The starting design is an 84-residue minibinder that lays two helices and a loop against a largely helical face of its target, a DUF2529 domain-containing protein from Shouchella. All structures and binding outcomes here are computed, not measured.

Target sequence: MLKIFSTQLFGLIKSINETQEEHLEDAGRLLAQAIIAQGNVYIKGFAEMEAIELAAFTGYESMPGAAPFPKEGTLSGQDRCLLFAPSLNHKGVQAALKACEQAGIAAVVVSSRHASSTASLAPPHLFLDTGVKGGLVPDETGKRIGHPGVIAGLYVYHGLKFVIHDILEEYC

Starting binder sequence: SEELKREAKEVMRELVREARAGKATKVSAFALAELKVMRLGSSEHRRATPDEAEAAVDDIDAILDDPRFQRRMAWLLNLVRASR

The predicted pose of the binder on its target:
Amino acid sequence: MLKIFSTQLFGLIKSINETQEEHLEDAGRLLAQAIIAQGNVYIKGFAEMEAIELAAFTGYESMPGAAPFPKEGTLSGQDRCLLFAPSLNHKGVQAALKACEQAGIAAVVVSSRHASSTASLAPPHLFLDTGVKGGLVPDETGKRIGHPGVIAGLYVYHGLKFVIHDILEEYC
Amino acid sequence: SEELKREAKEVMRELVREARAGKATKVSAFALAELKVMRLGSSEHRRATPDEAEAAVDDIDAILDDPRFQRRMAWLLNLVRASR
């Protein structure tokens, strides 16, 4: 099973790299705005994507300007938001996008699309598609296991960090 | 949209005037550099000279025909307004 999982996972990572390069560039530029303006990059992971918050706040390499998405209080016009979810239609994502819109700021959403949807985000928000559709490995019953959602999310997270890093080296 | 193009030209021309007067801020310099990047179609991050920035302002209508750059411009204008 692990060999099949590894092969499928490399294919998923390659697909993200090939299809999301421009979106990663744009998202990193948006998030860097917060750091340039001395605002916050608010990060929230929903469901399994809560694991990404540990990498952002307490991991080996924290993200510059990262702060927990506020439960209460206000977002400012110098803040930007980074949201991770299992799918684009997650209720928590929709609520957080509303809060961003009320503050007049843009968010980056990292998730899969719903299987029957070609949905994107309305301006000013930006979507990064992980391309995750389910487990990568069939078991003996044909059920798919080895869901790659968190791994794909972390791959995108690091891609964003690299774009932000390059921008900050030149402007800061 | 036409309103975005009009606002972008107004705001960015003011930032060029501020830069020529030696009054550029970190945010205003960043916004002008980002406009230069949109014009050149590259990922170069270096700060724009006032002449480079002015040339990019003159091209805003053509730049903002691309929806990707309309979104980037909206983000920049939002940032500039929030920082004043």

On the binder's helix 2, Phe30 rests against target Gln33, Ile36 and Tyr171, while Glu34 forms a salt bridge with target Arg29. The binder's loop brings His45 to target Arg29, Ile167, Glu170 and Tyr171. Along the binder's helix 4, Arg68 and Arg72 face the target's acidic Glu22–Asp26 patch, Trp75 covers target Asp26, Leu30 and Leu126, and Leu79 meets target Gln33 and Ala37. This design is the first running best, and every mutation below is in the binder.

The first candidate combines R71E and A82L, both on helix 4. All told, it is predicted to bind more weakly. Binder Arg71 only grazes the target's Pro124–Leu126 stretch, whereas the glutamate settles against Pro124. The leucine reaches target Gln78 in place of the alanine's Gly77. Elsewhere, helix 2 gains contact with target Tyr171, but binder His45 loses its backbone hydrogen bond to target Glu170. Neither mutation can be singled out, and neither is kept.

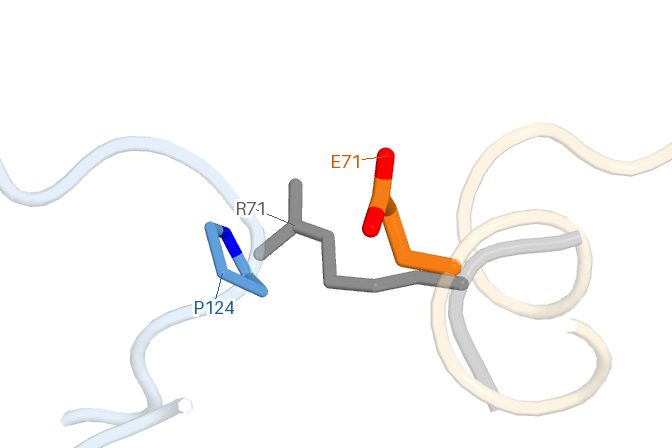
R71E beside target Pro124, with the old binder laid onto the new pose, the old side chain gray, the new one orange and target residues blue. Only one of the repeated predictions is pictured each time, with dashes for its possible hydrogen bonds; the discussion ignores those that don't recur across predictions.

Next come V37Q on helix 2 and R68F on helix 4. With these in place, the modeled binder plausibly binds worse. The glutamine makes fuller contact with target Arg29 than the valine does. The phenylalanine finds target Leu126, but gives up the arginine's salt bridges to target Glu22 and Asp26. A hydrophobic contact may be poor payment for charge pairing at this acidic patch. The starting design stays.

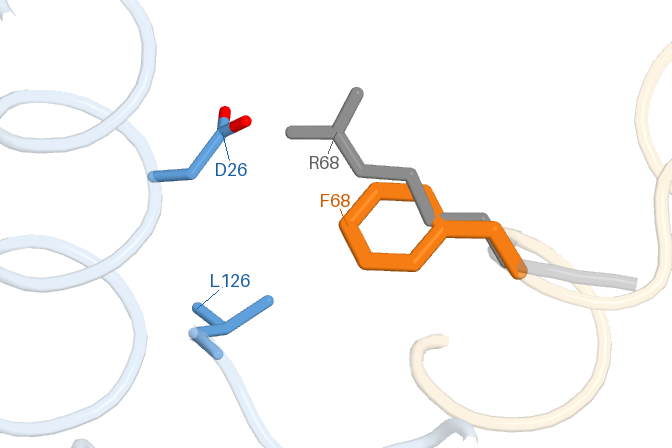
R68F with target Asp26 and Leu126, the old binder laid onto the new pose.

The third candidate makes K26V and E34W, both on helix 2. Incorporating them is expected to reduce affinity sharply. Beforehand, binder Lys26 leans on target Ile36 and binder Glu34 pairs with target Arg29. Afterward, the binder cannot be placed reliably, so there are no new contacts to read. Swapping a salt bridge for a bulky ring could contribute, as could valine's modest taste for helices. Both mutations are dropped.

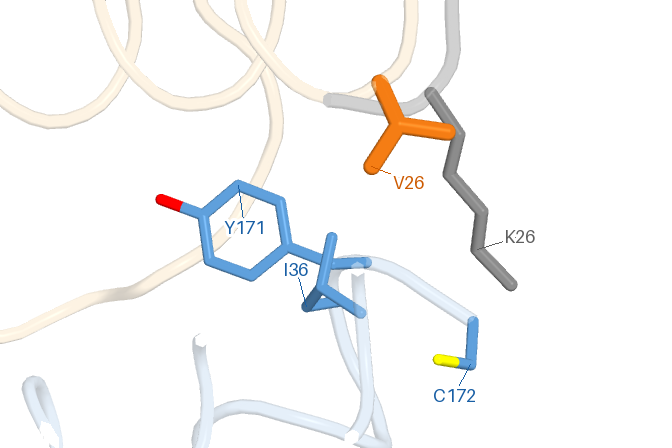
K26V laid onto the earlier design's pose, with target Ile36, Tyr171 and Cys172.

A33S and E34H alter neighboring positions on helix 2. Judged against the running best, they confer greatly diminished predicted binding. The original alanine touches target Tyr171, and the glutamate offers target Arg29 a negative charge that histidine cannot supply. Again no trustworthy arrangement of the complex emerges, so blaming the lost charge or the added hydroxyl would be conjecture. The starting design remains the running best.

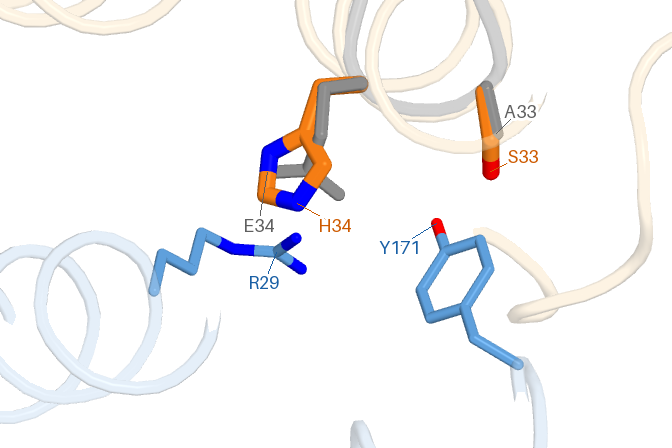
E34H and A33S laid onto the earlier design's pose, with target Arg29 and Tyr171.

The fifth candidate carries A29L and V37D on helix 2 and L79F on helix 4. Under these mutations, the interface is predicted to become stronger. Binder Phe79 keeps the leucine's contacts with target Gln33 and Ala37 and extends to Ile36, suggesting that the ring covers this nonpolar patch better. Binder Leu29 just reaches target Tyr171, while binder Asp37 has no consistent partner in this model. Binder Ser43 also gains a hydrogen bond to target Arg29. The credit cannot be divided, and all three mutations enter the running best.

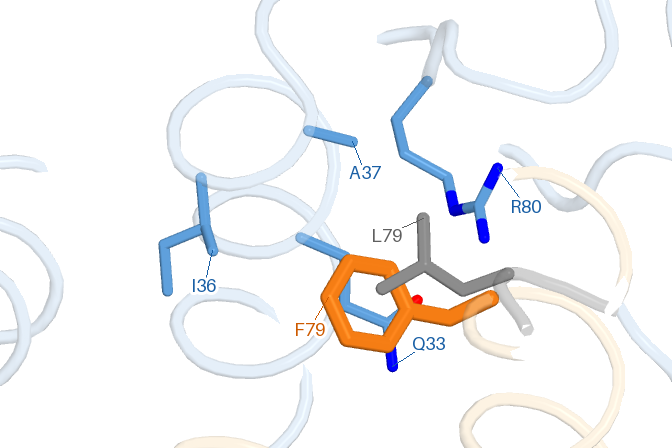
L79F with target Gln33, Ile36, Ala37 and Arg80.

S43A in the loop is then paired with F79I. When they are modeled, the complex is destabilized. Alanine lacks the hydroxyl with which binder Ser43 bonds to target Arg29. Isoleucine still meets target Gln33 and Ala37, but touches Gln78 instead of Ile36. This fits a preference for an aromatic ring at binder position 79, although the lost hydrogen bond could matter too. The running best is unchanged.

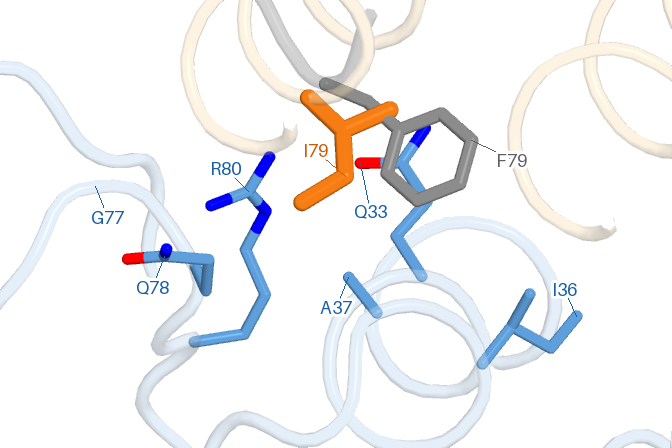
F79I with target Gln33, Ile36, Ala37, Gly77, Gln78 and Arg80.

The seventh candidate brings together F30Y and A33D on helix 2 and H45R in the loop. Overall, its computed binding is weaker. The tyrosine hydrogen-bonds to the backbone of target Arg29 but loses the phenylalanine's contact with target Ile167. The aspartate bonds to target Tyr171, and the arginine adds salt bridges to target Glu25 and Asp166. Polar groups must shed water to enter an interface, and these new bonds may not repay that cost. None of the mutations is kept.

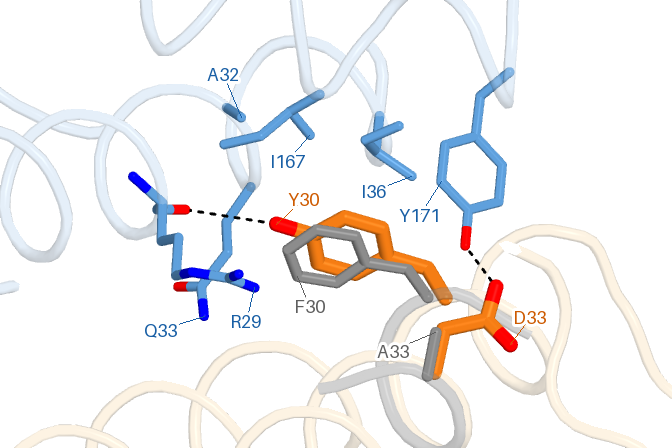
F30Y and A33D with target Arg29, Ala32, Gln33, Ile36, Ile167 and Tyr171.

K26R on helix 2 and R72I on helix 4 follow. With both in place, the prediction is that the binder plausibly holds the target less well. At binder position 26, a hydrogen bond moves from the backbone of target Tyr171 to that of target Ile36. Binder Ile72 merely brushes target Gln33, where the arginine had a salt bridge to target Asp26. Losing that bridge is a reasonable suspect, but the binder also shifts on the target, which blurs the comparison. Both mutations are discarded.

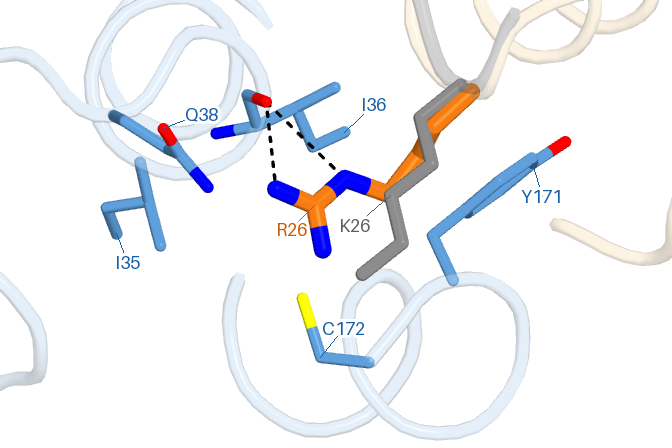
K26R with target Ile35, Ile36, Gln38, Tyr171 and Cys172.

The ninth candidate has E34Q on helix 2 and A82V near the end of helix 4. Incorporating them is predicted to boost affinity. The glutamine stays against target Arg29 without the salt bridge, so that bridge appears dispensable. The valine keeps the alanine's contact with target Gly77, adds Gln78, and bonds to Gln78 through its own backbone. Binder Trp75 also gains a backbone hydrogen bond to target Gln33. Helix 4 may be seated more snugly, though neither mutation is tested alone. Both join the running best.

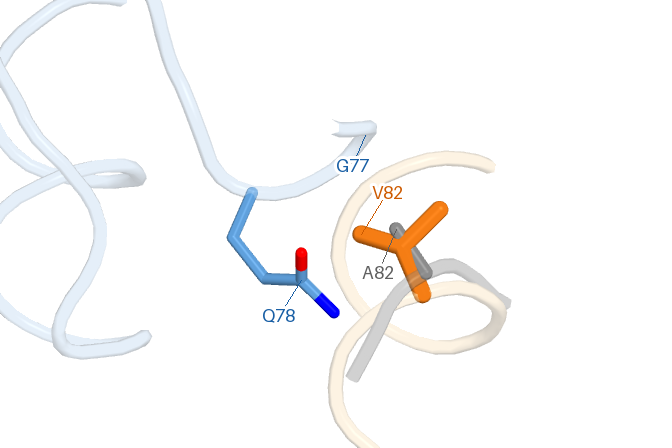
A82V with target Gly77 and Gln78.

Three arginines change next, through R46L in the loop and R68K and R71H on helix 4. Against the running best, predicted binding is much diminished. Binder position 46 remains at the fringe near target Glu170, and the lysine preserves the salt bridge to target Glu22. The histidine touches target Pro123 but loses the arginine's hydrogen bond to the backbone of target His125, and binder Trp75 loses its bond to target Gln33. These modest changes do not readily explain so large a drop. The arginines stay.

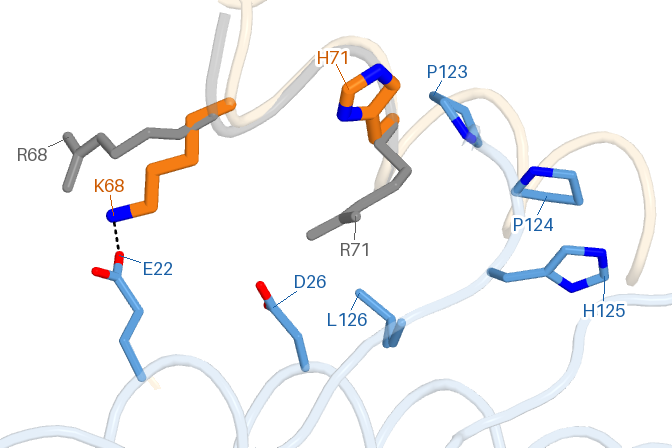
R71H and R68K with target Glu22, Asp26, Pro123, Pro124, His125 and Leu126.

The eleventh candidate makes A33G on helix 2 and S43T in the loop. Under this pair, the modeled interface becomes stronger. Glycine, like alanine, only skims target Tyr171. Threonine trades the serine's hydrogen bond to target Arg29 for contact with target Glu25. Meanwhile, binder Lys26 reaches target Cys172, and binder Arg47 gains packing and a backbone hydrogen bond with target Glu170. The pair may let the binder settle closer to the target's C-terminal end. This candidate becomes the running best.

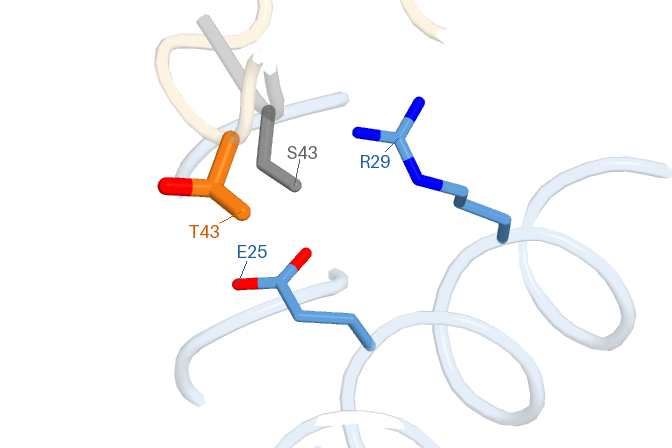
S43T with target Glu25 and Arg29.

Q34E, T43S and V82A then restore three starting residues. When they are modeled, the stability of the complex is essentially unaffected. The glutamate recovers its salt bridge to target Arg29, and the serine sits more loosely by target Glu25. The alanine loses packing against target Gln78 but keeps the backbone hydrogen bond. Because this candidate differs from the fifth only by A33G, it indirectly suggests that the glycine is useful and that these three positions have some latitude. The running best stands.

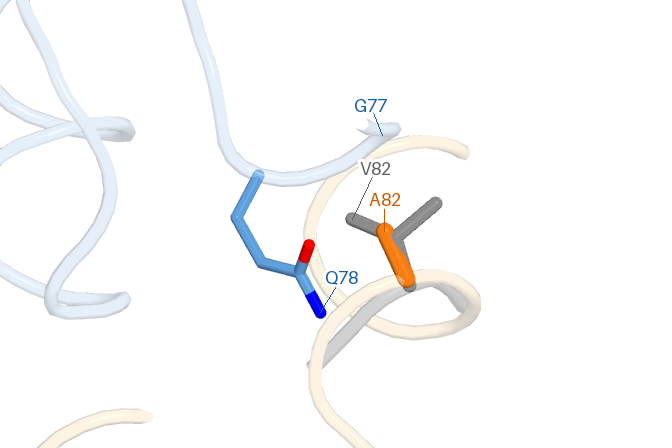
V82A with target Gly77 and Gln78.

The thirteenth candidate carries Q34W on helix 2 and V82R on helix 4. All told, it is expected to bind more weakly. The tryptophan lies against target Arg29 but lacks the hydrogen bond that the glutamine makes in the running best. The arginine reaches the backbone of target Ala103 while giving up the valine's packing against target Gln78, and binder Asn78 loses its bond to target Arg80. One or both sites may suit smaller side chains. Neither mutation is retained.

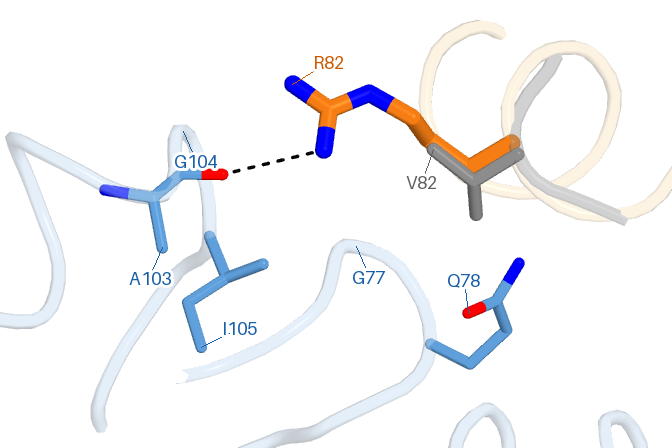
V82R with target Gly77, Gln78, Ala103, Gly104 and Ile105.

F30V on helix 2 comes with L76Y on helix 4. With these in place, the modeled binder plausibly binds far worse. Valine still touches target Ile36 and Tyr171, but no longer spans to Gln33 and Ile167 as phenylalanine does. Binder Tyr76, like the leucine before it, hardly meets the target, and binder Phe79 loses target Ala37. An underfilled hydrophobic center is a likely reading, though the tyrosine could also disturb the binder itself. The candidate is set aside.

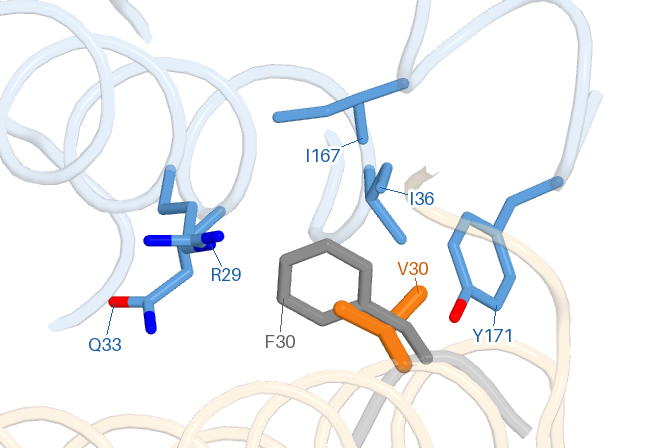
F30V with target Arg29, Gln33, Ile36, Ile167 and Tyr171.

The fifteenth candidate combines F30W on helix 2 with R71T and V82Q on helix 4. Incorporating them is predicted to reduce affinity greatly. Tryptophan keeps all the phenylalanine's partners and adds target Arg29, so its contacts alone do not explain the fall. Threonine forfeits the arginine's bond to the backbone of target His125. Glutamine bonds to the backbone of target Gly104, while binder Asn78 again loses target Arg80. Those losses, or crowding by the larger ring, may be responsible, and the mutations are not kept.

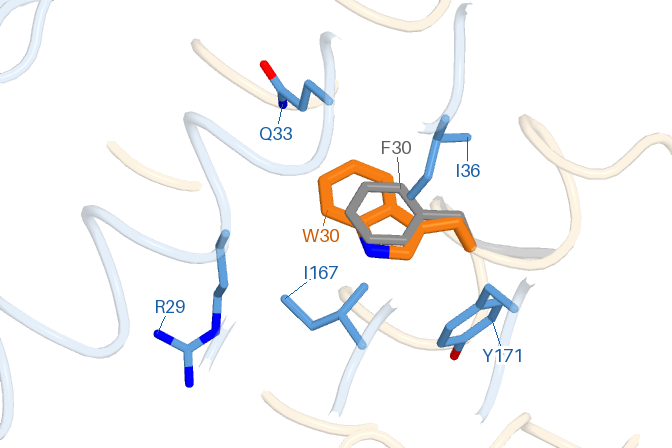
F30W with target Arg29, Gln33, Ile36, Ile167 and Tyr171.

The best design overall is the eleventh candidate, carrying A29L, A33G, E34Q, V37D, S43T, L79F and A82V. It is predicted to bind far better than the start, and its interface is modeled with confidence.

Final binder sequence: SEELKREAKEVMRELVREARAGKATKVSLFALGQLKDMRLGSTEHRRATPDEAEAAVDDIDAILDDPRFQRRMAWLLNFVRVSR

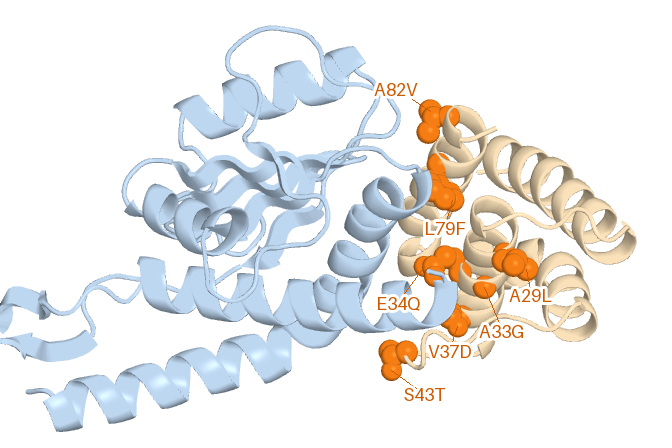
The whole final complex, with the target pale blue, the binder pale orange and side chains that differ from the start as orange spheres.

For this target, the predictions favor an aromatic center. Binder Phe30 spans target Gln33, Ile36, Ile167 and Tyr171, and binder Phe79 covers target Gln33, Ile36 and Ala37. Binder Trp75, never mutated, lies over target Asp26, Leu30 and Leu126. Beside that center, they favor arginines at binder positions 68, 72 and 71, which respectively engage target Glu22, Asp26 and the backbone of His125. Target Arg29 is met by polar partners, binder Gln34 and, in the final model, a salt bridge from binder Asp37. The binder's loop holds target Glu25 and Ile167 through His45, and target Glu170 through Arg47. Modest size is favored elsewhere on the binder, with glycine at 33, glutamine or glutamate at 34, threonine or serine at 43, and valine or alanine at 82.

The predictions argue against resizing or hydroxylating binder Phe30, replacing those helix 4 arginines, putting polar side chains at 33 or rings at 34, and lengthening the side chain at 82. Since the mutations come in groups, each of these preferences is an inference about its position.